User: The target is the pilus assembly protein PilZ from Mesoaciditogaceae.

Target sequence: MAYFFEEVDINHIKPGLPLKIEVSSTNEFSGGEFKSTVDDIQGDLLKAGMPSLKGRFVPIPIGMMARISAVDQSSVYVFYASVLSNGEENGMTVTTFKLRSTIRRVQRRRFLRFEFIMNGTLKVAGTDQVYDFMTKDISAGGLRILMKANVDPGQIVLVTLDIDENLKLHDQQSQIVRKNDVESSELSEYGLTFLNMTSSFEDRMTRFVFKLELKSRGGKDD

Starting nanobody, numbered sequentially: QVQLQESGGGLVQAGGSLRLSCAASGTIDIFDKMGWYRQAPGKEREFVATITYFGFIDYADSVKGRFTISRDNAKNTVYLQMNSLKPEDTAVYYCAVIDDVINIVLYWGQGTQVTVSS

Backbone model:
Amino acid sequence: MAYFFEEVDINHIKPGLPLKIEVSSTNEFSGGEFKSTVDDIQGDLLKAGMPSLKGRFVPIPIGMMARISAVDQSSVYVFYASVLSNGEENGMTVTTFKLRSTIRRVQRRRFLRFEFIMNGTLKVAGTDQVYDFMTKDISAGGLRILMKANVDPGQIVLVTLDIDENLKLHDQQSQIVRKNDVESSELSEYGLTFLNMTSSFEDRMTRFVFKLELKSRGGKDD
Amino acid sequence: QVQLQESGGGLVQAGGSLRLSCAASGTIDIFDKMGWYRQAPGKEREFVATITYFGFIDYADSVKGRFTISRDNAKNTVYLQMNSLKPEDTAVYYCAVIDDVINIVLYWGQGTQVTVSS
């Protein structure tokens, strides 16, 4: 079952794509979030420019596992790969990774959030408990909301929200993924992720978020 | 499709230790992390720790240095070693399977009670 993503092969990872490379710390190596760019793809091998952190190249130790994201215009590709080598090719320092997982493709706008203020209602699945909320922001895959409720992360909720004249949610199945207390308030802030989105729903959400993105650029394209 | 069975809870004195286990039936996707949440009486369920298939670990600040999560992929089992337990750690501890990309909880266990007496 796919939740806003699909599995793709490594050939979707084209040369030139920016990479984010996350590596855990060990006793011998301080991990972190490194940057690189795809250089080449050969079978299940990903060749990338030597990863950098704060503008400095860092040879990640051979054998270390990395969680890698590649980004193109429409998608984020997430996968795991291990370091096979650090070396030099054609005068350039290169790190070669071996793919250790499938590759998941997620729409890029799912991770981008834009200010969106709207009132809606939320029902806890399997109960009669209904809460009013106000949104703070929206992405193609979810909402950040404020409400006075006692709802736990992991719970399934049904969201009713008129996003746009042509995009109305009624009992949209979602999951609470985060809860934060709001300083000096009876309200709490919740993150939620939409579940079981149809392709039509995903397309309409993506188009709506695209309109918000254009407005956020200060009217350059308007 | 996946059922989670926790074990290892119980009553312990402050400063003591407990080891929780959670076995999963069925197949766990390589992109699924396993972990622990807890819920104290009258409080919301809160994150404790997660571990990915490849060993990427995250802890709540309140348990760092005292709790250790580990995973046996061959047995589809996750463990939580809880040391230096405090009365504030008293809760029902829930095993969970979480999608690593979008962070939704896919499956919950039934929970196991941990009680730390002062």
């Amino acid at each position: 079952m796919a939740y806003f993503f699909e599995e793709v092969d490594i050939n979707h990872i084209k040369p030139g794509l920016p990479l984010k490379i996350e590596v855990s710390s060990t006793n011998e190596f301080s991990g972190g979030e490194f940057k690189s760019t795809v250089d080449d793809i050969q079978g299940d091998l990903l060749k990338a420019g030597m990863p950098s952190l704060k503008g400095r190249f860092v040879p990640i130790p051979i054998g270390m596992m990395a969680r890698i994201s590649a980004v193109d215009q429409s998608s984020v590709y997430v996968f795991y790969a291990s370091v096979l080598s650090n070396g030099e090719e054609n005068g350039m320092t290169v790190t070669t990774f071996k793919l250790r997982s499938t590759i998941r493709r997620v729409q890029r706008r799912r991770f981008l959030r834009f200010e969106f203020i709207m009132n809606g209602t939320l029902k806890v699945a399997g109960t009669d408990q209904v809460y009013d909320f106000m949104t703070k922001d929206i992405s193609a895959g979810g909402l950040r909301i404020l409400m006075k409720a006692n709802v736990d992360p992991g719970q399934i909720v049904l969201v009713t929200l008129d996003i746009d004249e042509n995009l109305k949610l009624h009992d949209q199945q979602s999951q609470i993924v985060r809860k934060n207390d709001v300083e000096s308030s009876e309200l709490s802030e919740y993150g939620l992720t939409f579940l079981n989105m149809t392709s039509s729903f995903e397309d309409r959400m993506t188009r709506f978020v695209f309109k918000l993105e254009l407005k956020s650029r200060g009217g350059k394209d308007d | 499709q996946v059922q989670l069975q926790e074990s290892g809870g119980g009553l312990v004195q402050a400063g003591g230790s407990l080891r929780l286990s959670c076995a999963a039936s069925g197949t766990i996707d390589i992109f699924d992390k396993m972990g622990w949440y807890r819920q104290a009486p009258g409080k919301e369920r809160e994150f404790v720790a997660t571990i990915t298939y490849f060993g990427f670990i995250d802890y709540a600040d309140s348990v760092k240095g005292r709790f250790t999560i580990s995973r046996d992929n061959a047995k589809n089992t996750v463990y939580l070693q809880m040391n230096s337990l405090k009365p504030e750690d008293t809760a029902v501890y829930y095993c969970a399977v979480i999608d690593d990309v979008i962070n939704i909880v896919l499956y919950w266990g039934q929970g196991t009670q941990v009680t730390v007496s002062s």

Reply: All structures here are computed, so every effect on binding is a prediction rather than a measurement.

User: What happens if the binder's Asp100, in CDR3, changes to Gln?

Reply: Predicted affinity decreases with Asp100 to Gln. The aspartate forms a salt bridge and a backbone hydrogen bond with the target's Arg67. Glutamine keeps a hydrogen bond to target Tyr80 but only rests against the arginine, which suggests that the negative charge matters. The starting design remains the running best.

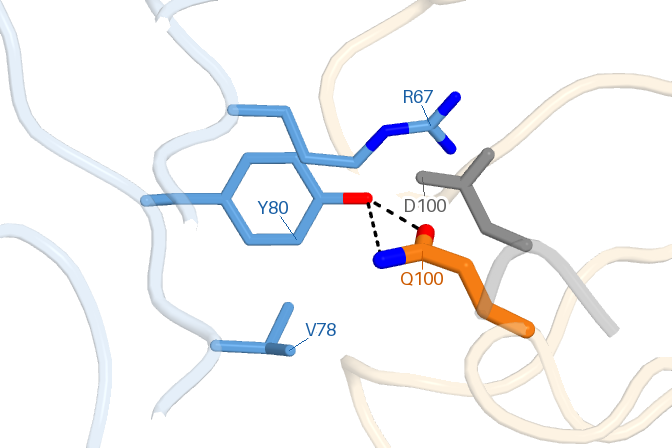
Asp100 to Gln near target Arg67 and Tyr80, with the old side chain gray, the new one orange and target residues blue. Each close-up shows one of several predicted models, with close polar atoms joined by dashes; some don't hold up in repeat predictions, and the text doesn't count them.

User: What about Phe31 to Arg, Phe56 to Met and Val105 to Thr together?

Reply: This mutant is computed to be strongly unfavorable. Originally, binder Phe31 lies against target Val78 through Tyr80, Ser101, Thr102 and Arg104, while binder Phe56 covers Glu22, Val23, Met65 through Arg67 and Tyr80. Removing both rings may be costly, but the mutant has no reliable bound model to show which change is responsible.

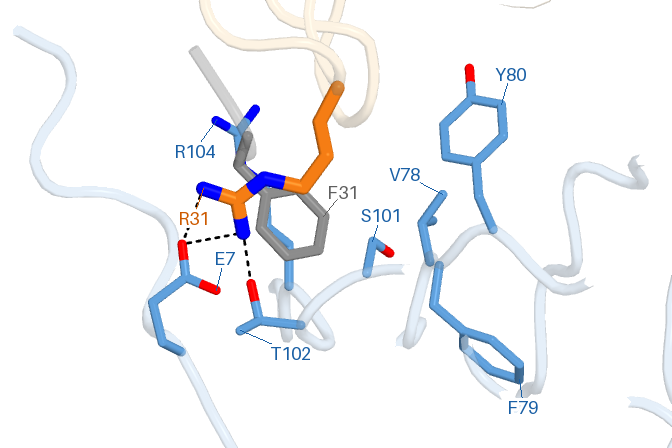
Phe31 to Arg, with target Val78, Tyr80 and Arg104.

User: And Phe31 to Ser, Thr52 to Ser and Ile104 to Ala?

Reply: Together they decrease predicted affinity. Of the ring's target partners, Ser31 keeps only Arg104, and Ala104 gives up the isoleucine's contacts with target Tyr3, Thr193 and Leu195. Binder position 52 only grazes the target either way. Lost packing is a plausible cost, despite a new salt bridge from binder Asp32 to target Arg104.

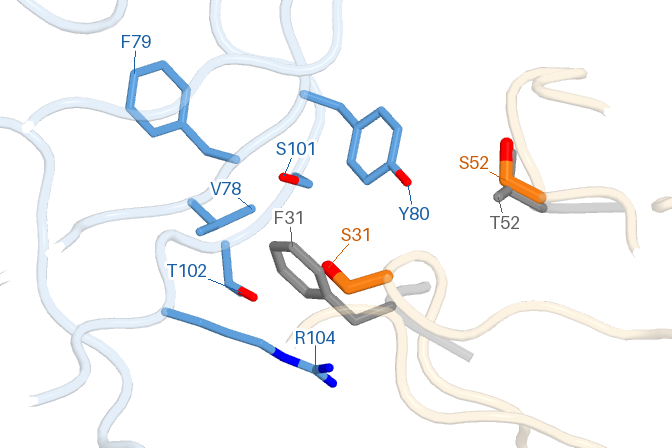
Phe31 to Ser and Thr52 to Ser, with target Tyr80 and Arg104.

User: How does Phe31 to Tyr fare with Ile104 to Leu?

Reply: The pair is computed to be unfavorable. The tyrosine makes hydrogen bonds to target Ser101 and the backbone of Val78 and Thr102, but leaves Phe79. The leucine trades target Tyr3 for Gln175. These contacts do not clearly explain the decline.

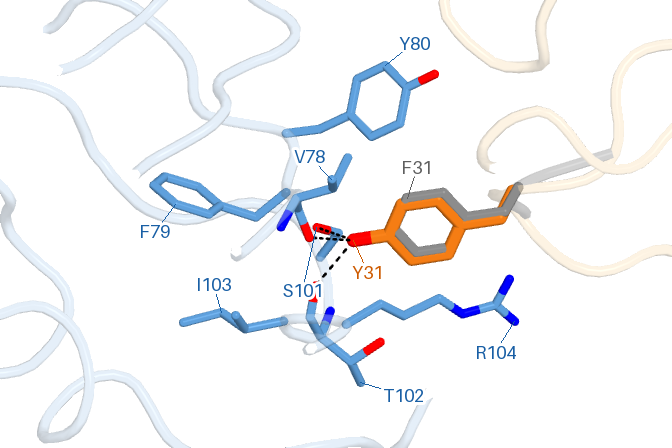
Phe31 to Tyr among target Val78, Ser101 and Thr102.

User: What does Ile102 to Trp do in CDR3?

Reply: Predicted affinity decreases. Isoleucine touches target Tyr3 and Phe4; tryptophan keeps Tyr3, reaches Val106 and Arg110, and makes a backbone hydrogen bond with Thr193. Elsewhere, binder Asp99 loses its salt bridge to target Arg104, and binder Gln39 its hydrogen bond to target Asp152. Accommodating the bulky ring may cost more than it gains.

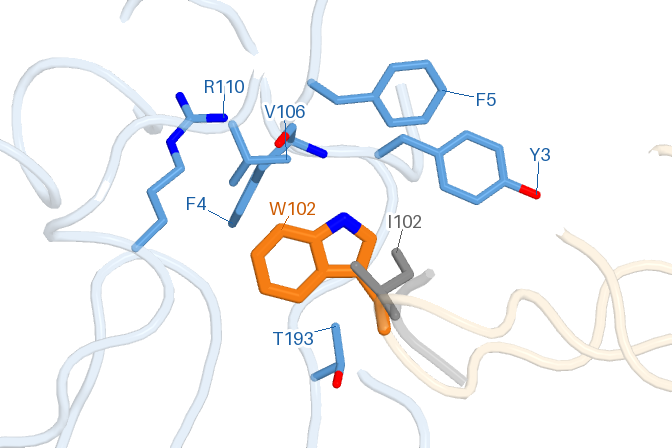
Ile102 to Trp, with target Tyr3, Phe4, Val106 and Arg110.

User: What about Phe31 to His alone?

Reply: Phe31 to His is computed to be favorable. This CDR1 residue now packs less widely, but stays against target Tyr80 and Arg104 and forms hydrogen bonds to both the backbone and side chain of Thr102. A compact polar ring seems to suit this partly polar patch. His31 enters the running best.

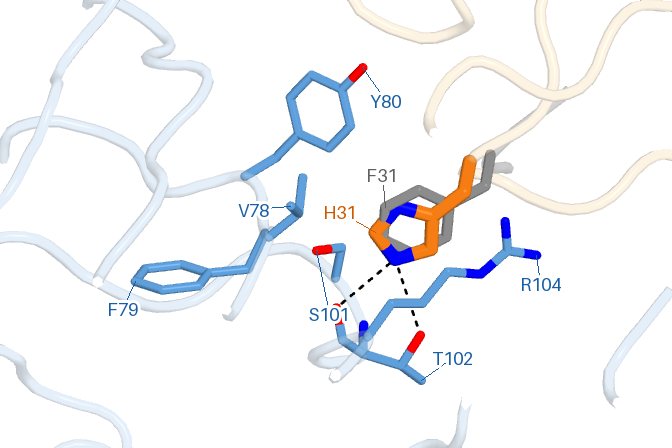
Phe31 to His beside target Tyr80, Thr102 and Arg104.

User: From there, what about His31 to Asn, Ile104 to Ala and Val105 to Trp?

Reply: Predicted affinity decreases sharply. Asparagine retains the hydrogen bonds to target Thr102, but the binder shifts. Ala104 loses the packing against target Phe4, Gln175 and Thr193, and Trp105 lacks the valine's backbone hydrogen bond to target Gln175. Bonding to Thr102 appears insufficient when CDR3 loosens, though the changes cannot be separated.

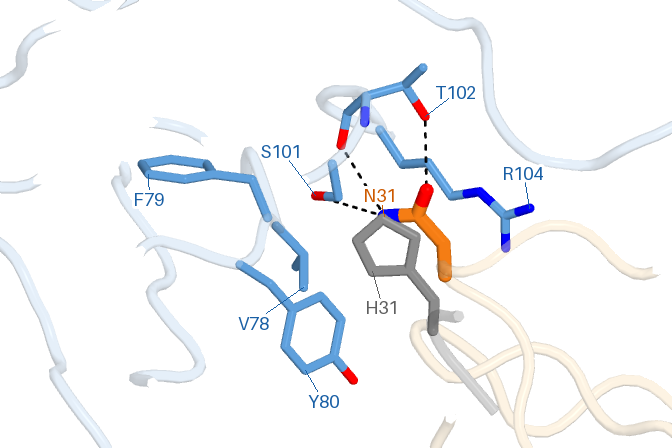
His31 to Asn, with target Ser101, Thr102 and Arg104.

User: How about Phe54 to Tyr with Val101 to Gln?

Reply: With this pair, predicted affinity increases. In CDR2, Tyr54 keeps the ring's contacts with target Met65, Tyr80 and Arg100 and adds a hydrogen bond to the Arg100 backbone. In CDR3, Gln101 still touches target Val106, reaches Val78 and bonds to Arg104. Either change could supply the gain, and both join the running best.

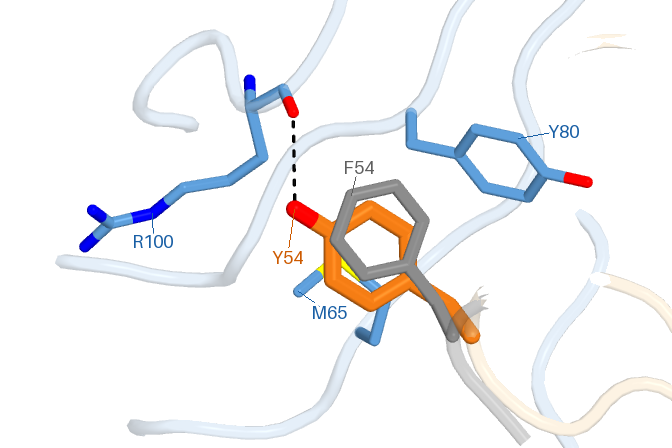
Phe54 to Tyr against target Met65, Tyr80 and Arg100.

User: What if His31 to Phe is combined with Gln101 to Val?

Reply: That combination is computed to be strongly unfavorable. Phenylalanine regains its broad packing but cannot make the histidine's hydrogen bonds to target Thr102, and valine drops the bond to target Arg104. The mutant is simply the starting design with Tyr54, so that tyrosine alone does not account for the progress so far.

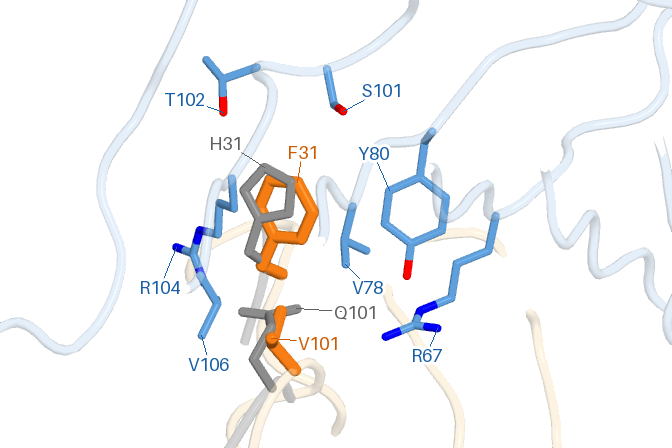
His31 to Phe and Gln101 to Val, with target Val78, Thr102 and Arg104.

User: And His31 to Ser with Phe56 to Trp?

Reply: Predicted affinity decreases greatly. No dependable placement of the binder emerges, so its new contacts are unknown. Serine may be too short to replace histidine at target Thr102, or tryptophan too large for the site around target Met65 and Ala66.

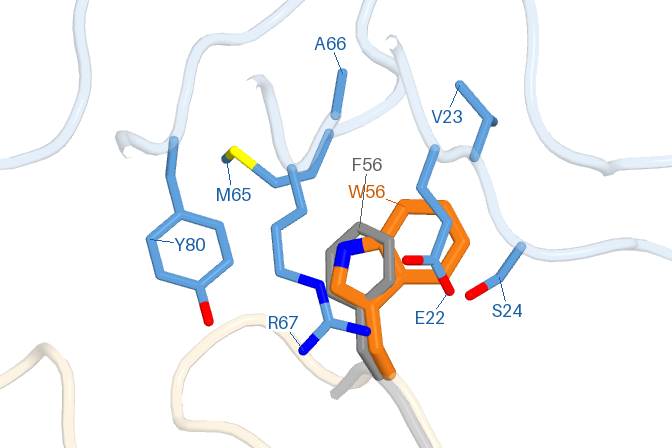
Phe56 to Trp, overlaid on the running best's pose, with target Glu22, Met65 and Ala66.

User: What does Ile30 to Asp do in CDR1?

Reply: This change is computed to be highly unfavorable. Isoleucine rests on target Tyr80 and Ser101, whereas aspartate hardly reaches them, and binder Asp32 loses its salt bridge to target Arg104. The likely problem is exchanging nonpolar packing for an unpaired charge in an already acidic loop.

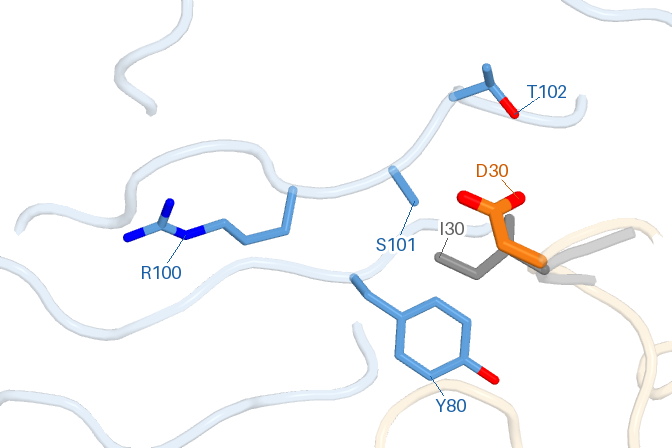
Ile30 to Asp near target Tyr80, Ser101 and Thr102.

User: How do Tyr54 to Gln and Asn103 to Gly fare?

Reply: They bring a large decrease in predicted affinity. The first removes a ring lying on target Met65, Tyr80 and Arg100. The second replaces a residue with little target contact, though glycine could make CDR3 floppier. The mutant's bound arrangement is too uncertain to support either explanation.

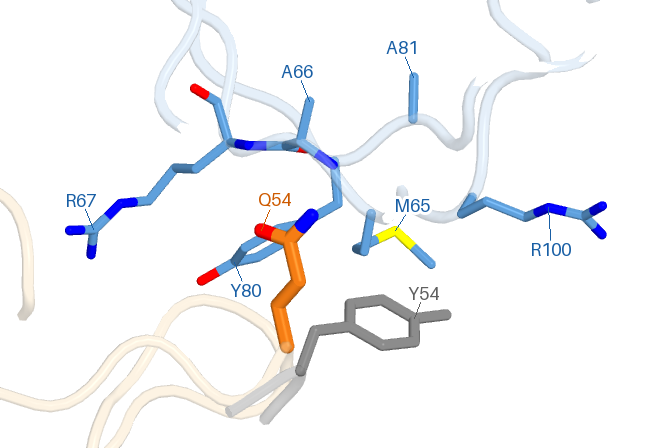
Tyr54 to Gln, superimposed on the running best's pose, with target Met65, Tyr80 and Arg100.

User: What about His31 to Phe with Val105 to Ser?

Reply: The mutant is computed to be markedly unfavorable. Phenylalanine again forfeits the hydrogen bonds to target Thr102. The binder also moves, and Ser105 has no stable partner where the valine's backbone bonded to target Gln175. Both losses may contribute.

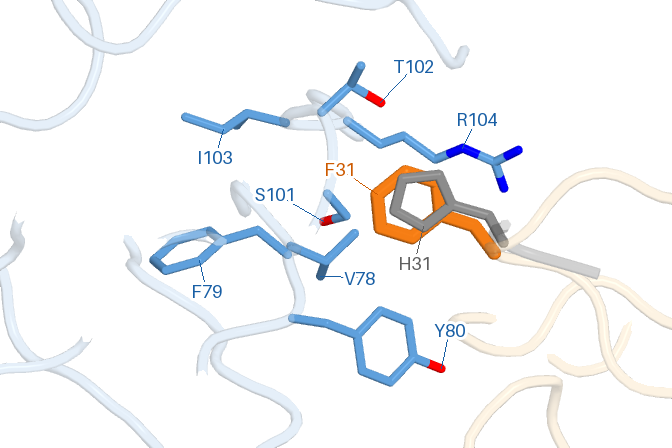
His31 to Phe, with target Val78, Tyr80, Thr102 and Arg104.

User: And Asp32 to Ser, Gln101 to Val and Ile104 to Leu?

Reply: Predicted affinity increases, and all three enter the running best. Ser32 gives up the salt bridge to target Arg104. Val101 replaces a hydrogen bond to that arginine with packing, while staying against target Val78 and Val106. Leu104 exchanges target Thr193 for Tyr3 and keeps Gln175 and Leu195. A better nonpolar fit may outweigh the polar losses, but the valine and leucine each appear in earlier unfavorable mutants, so context probably matters.

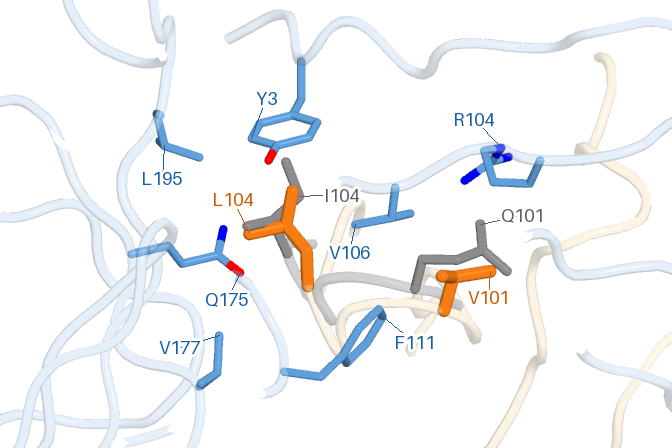
Ile104 to Leu and Gln101 to Val, with target Tyr3, Arg104, Val106 and Leu195.

User: What does Val101 to Asn do?

Reply: Val101 to Asn is computed to be unfavorable. Asparagine forms a hydrogen bond to target Arg104 but loses the packing on Val78, Arg104 and Val106, and binder Leu104 leaves target Tyr3. The longer glutamine can both bond and pack here, which suggests that a hydrogen bond alone is a poor substitute.

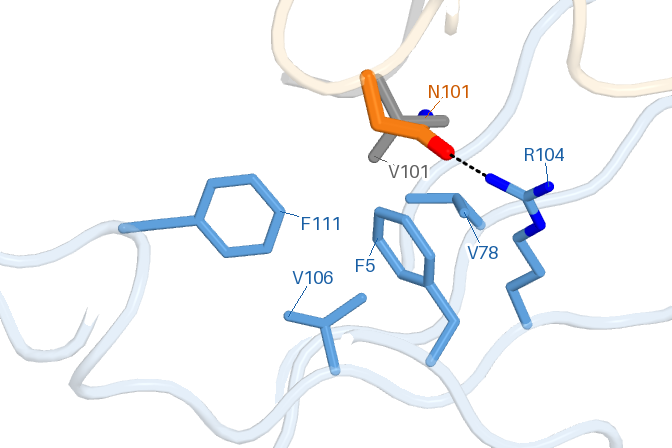
Val101 to Asn among target Val78, Arg104 and Val106.

User: How about Phe56 to Asn with Val101 to Phe?

Reply: Predicted affinity decreases steeply. Asn56 abandons the ring's whole patch and contacts only target Ser24, while Phe101 lies against target Val78 and Phe111. The binder repositions, and its Tyr54 loses hold of target Arg100. Removing a CDR2 anchor and enlarging CDR3 could each drive that movement.

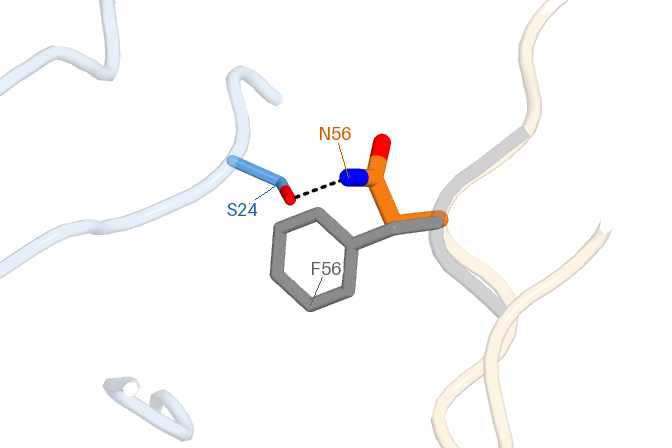
Phe56 to Asn near target Ser24, with the previous binder overlaid on the new pose.

User: What about Phe56 to Tyr alone?

Reply: It is computed to be strongly unfavorable. Phenylalanine sits against target Glu22, Val23, Met65, Ala66, Arg67 and Tyr80, and tyrosine adds only a hydroxyl. The site may lack room or a partner for that group, although this remains a guess because the mutant cannot be placed reliably.

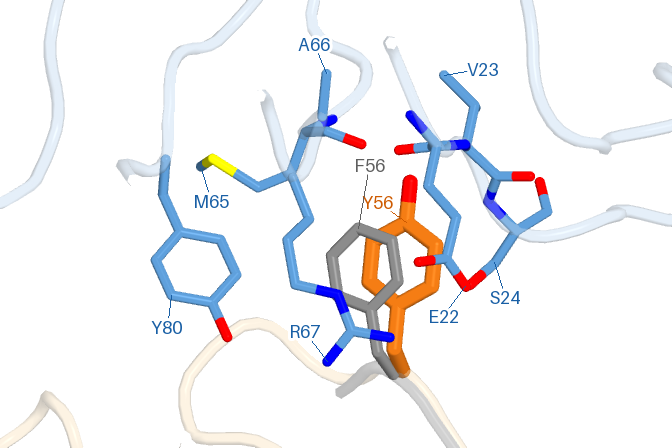
Phe56 to Tyr, laid over the running best's pose, with target Val23, Met65, Ala66 and Tyr80.

User: Which design is best overall?

Reply: It carries Phe31 to His, Asp32 to Ser, Phe54 to Tyr and Ile104 to Leu. Its predicted affinity is far higher than the starting design's, and its interface is modeled with confidence.

Its sequence is: QVQLQESGGGLVQAGGSLRLSCAASGTIDIHSKMGWYRQAPGKEREFVATITYYGFIDYADSVKGRFTISRDNAKNTVYLQMNSLKPEDTAVYYCAVIDDVINLVLYWGQGTQVTVSS

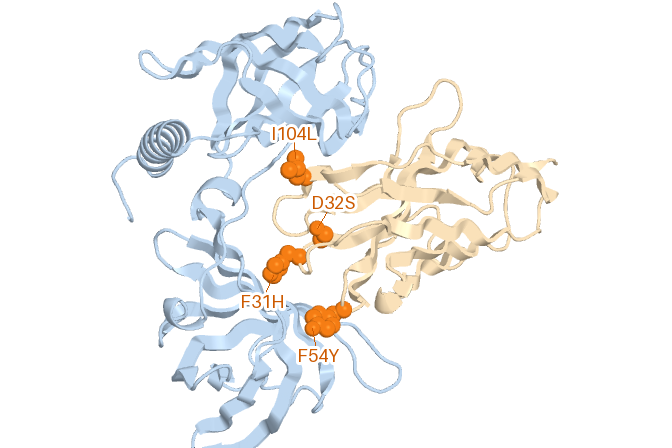
The final complex, with the target pale blue, the binder pale orange and side chains that differ from the start as orange spheres.

User: What does this target want from a binder?

Reply: In CDR1, the predictions favor nonpolar Ile30 and a compact polar ring, His31, that bonds to target Thr102. In CDR2, they favor Phe56 on the patch around target Met65 and Tyr80, alongside an aromatic residue at 54, where tyrosine also bonds to the target's backbone.

In CDR3, they favor acidic Asp100 opposite target Arg67, and side chains that pack, such as Val101 against target Val78 and Val106, and Leu104 against target Tyr3 and Leu195. The best design also keeps salt bridges from its Asp29 and Asp99 to target Arg104, and a backbone hydrogen bond from its Val105 to target Gln175.

Single changes argue against Asp30, Tyr56, Gln100, Asn101 and Trp102 in the binder. Every mutant replacing its Phe56 or Val105, or shrinking position 104 to alanine, also has lower predicted affinity, though most of that evidence comes from combined changes. Overall, the predictions tend to favor new hydrogen bonds only when the surrounding packing and salt bridges largely survive.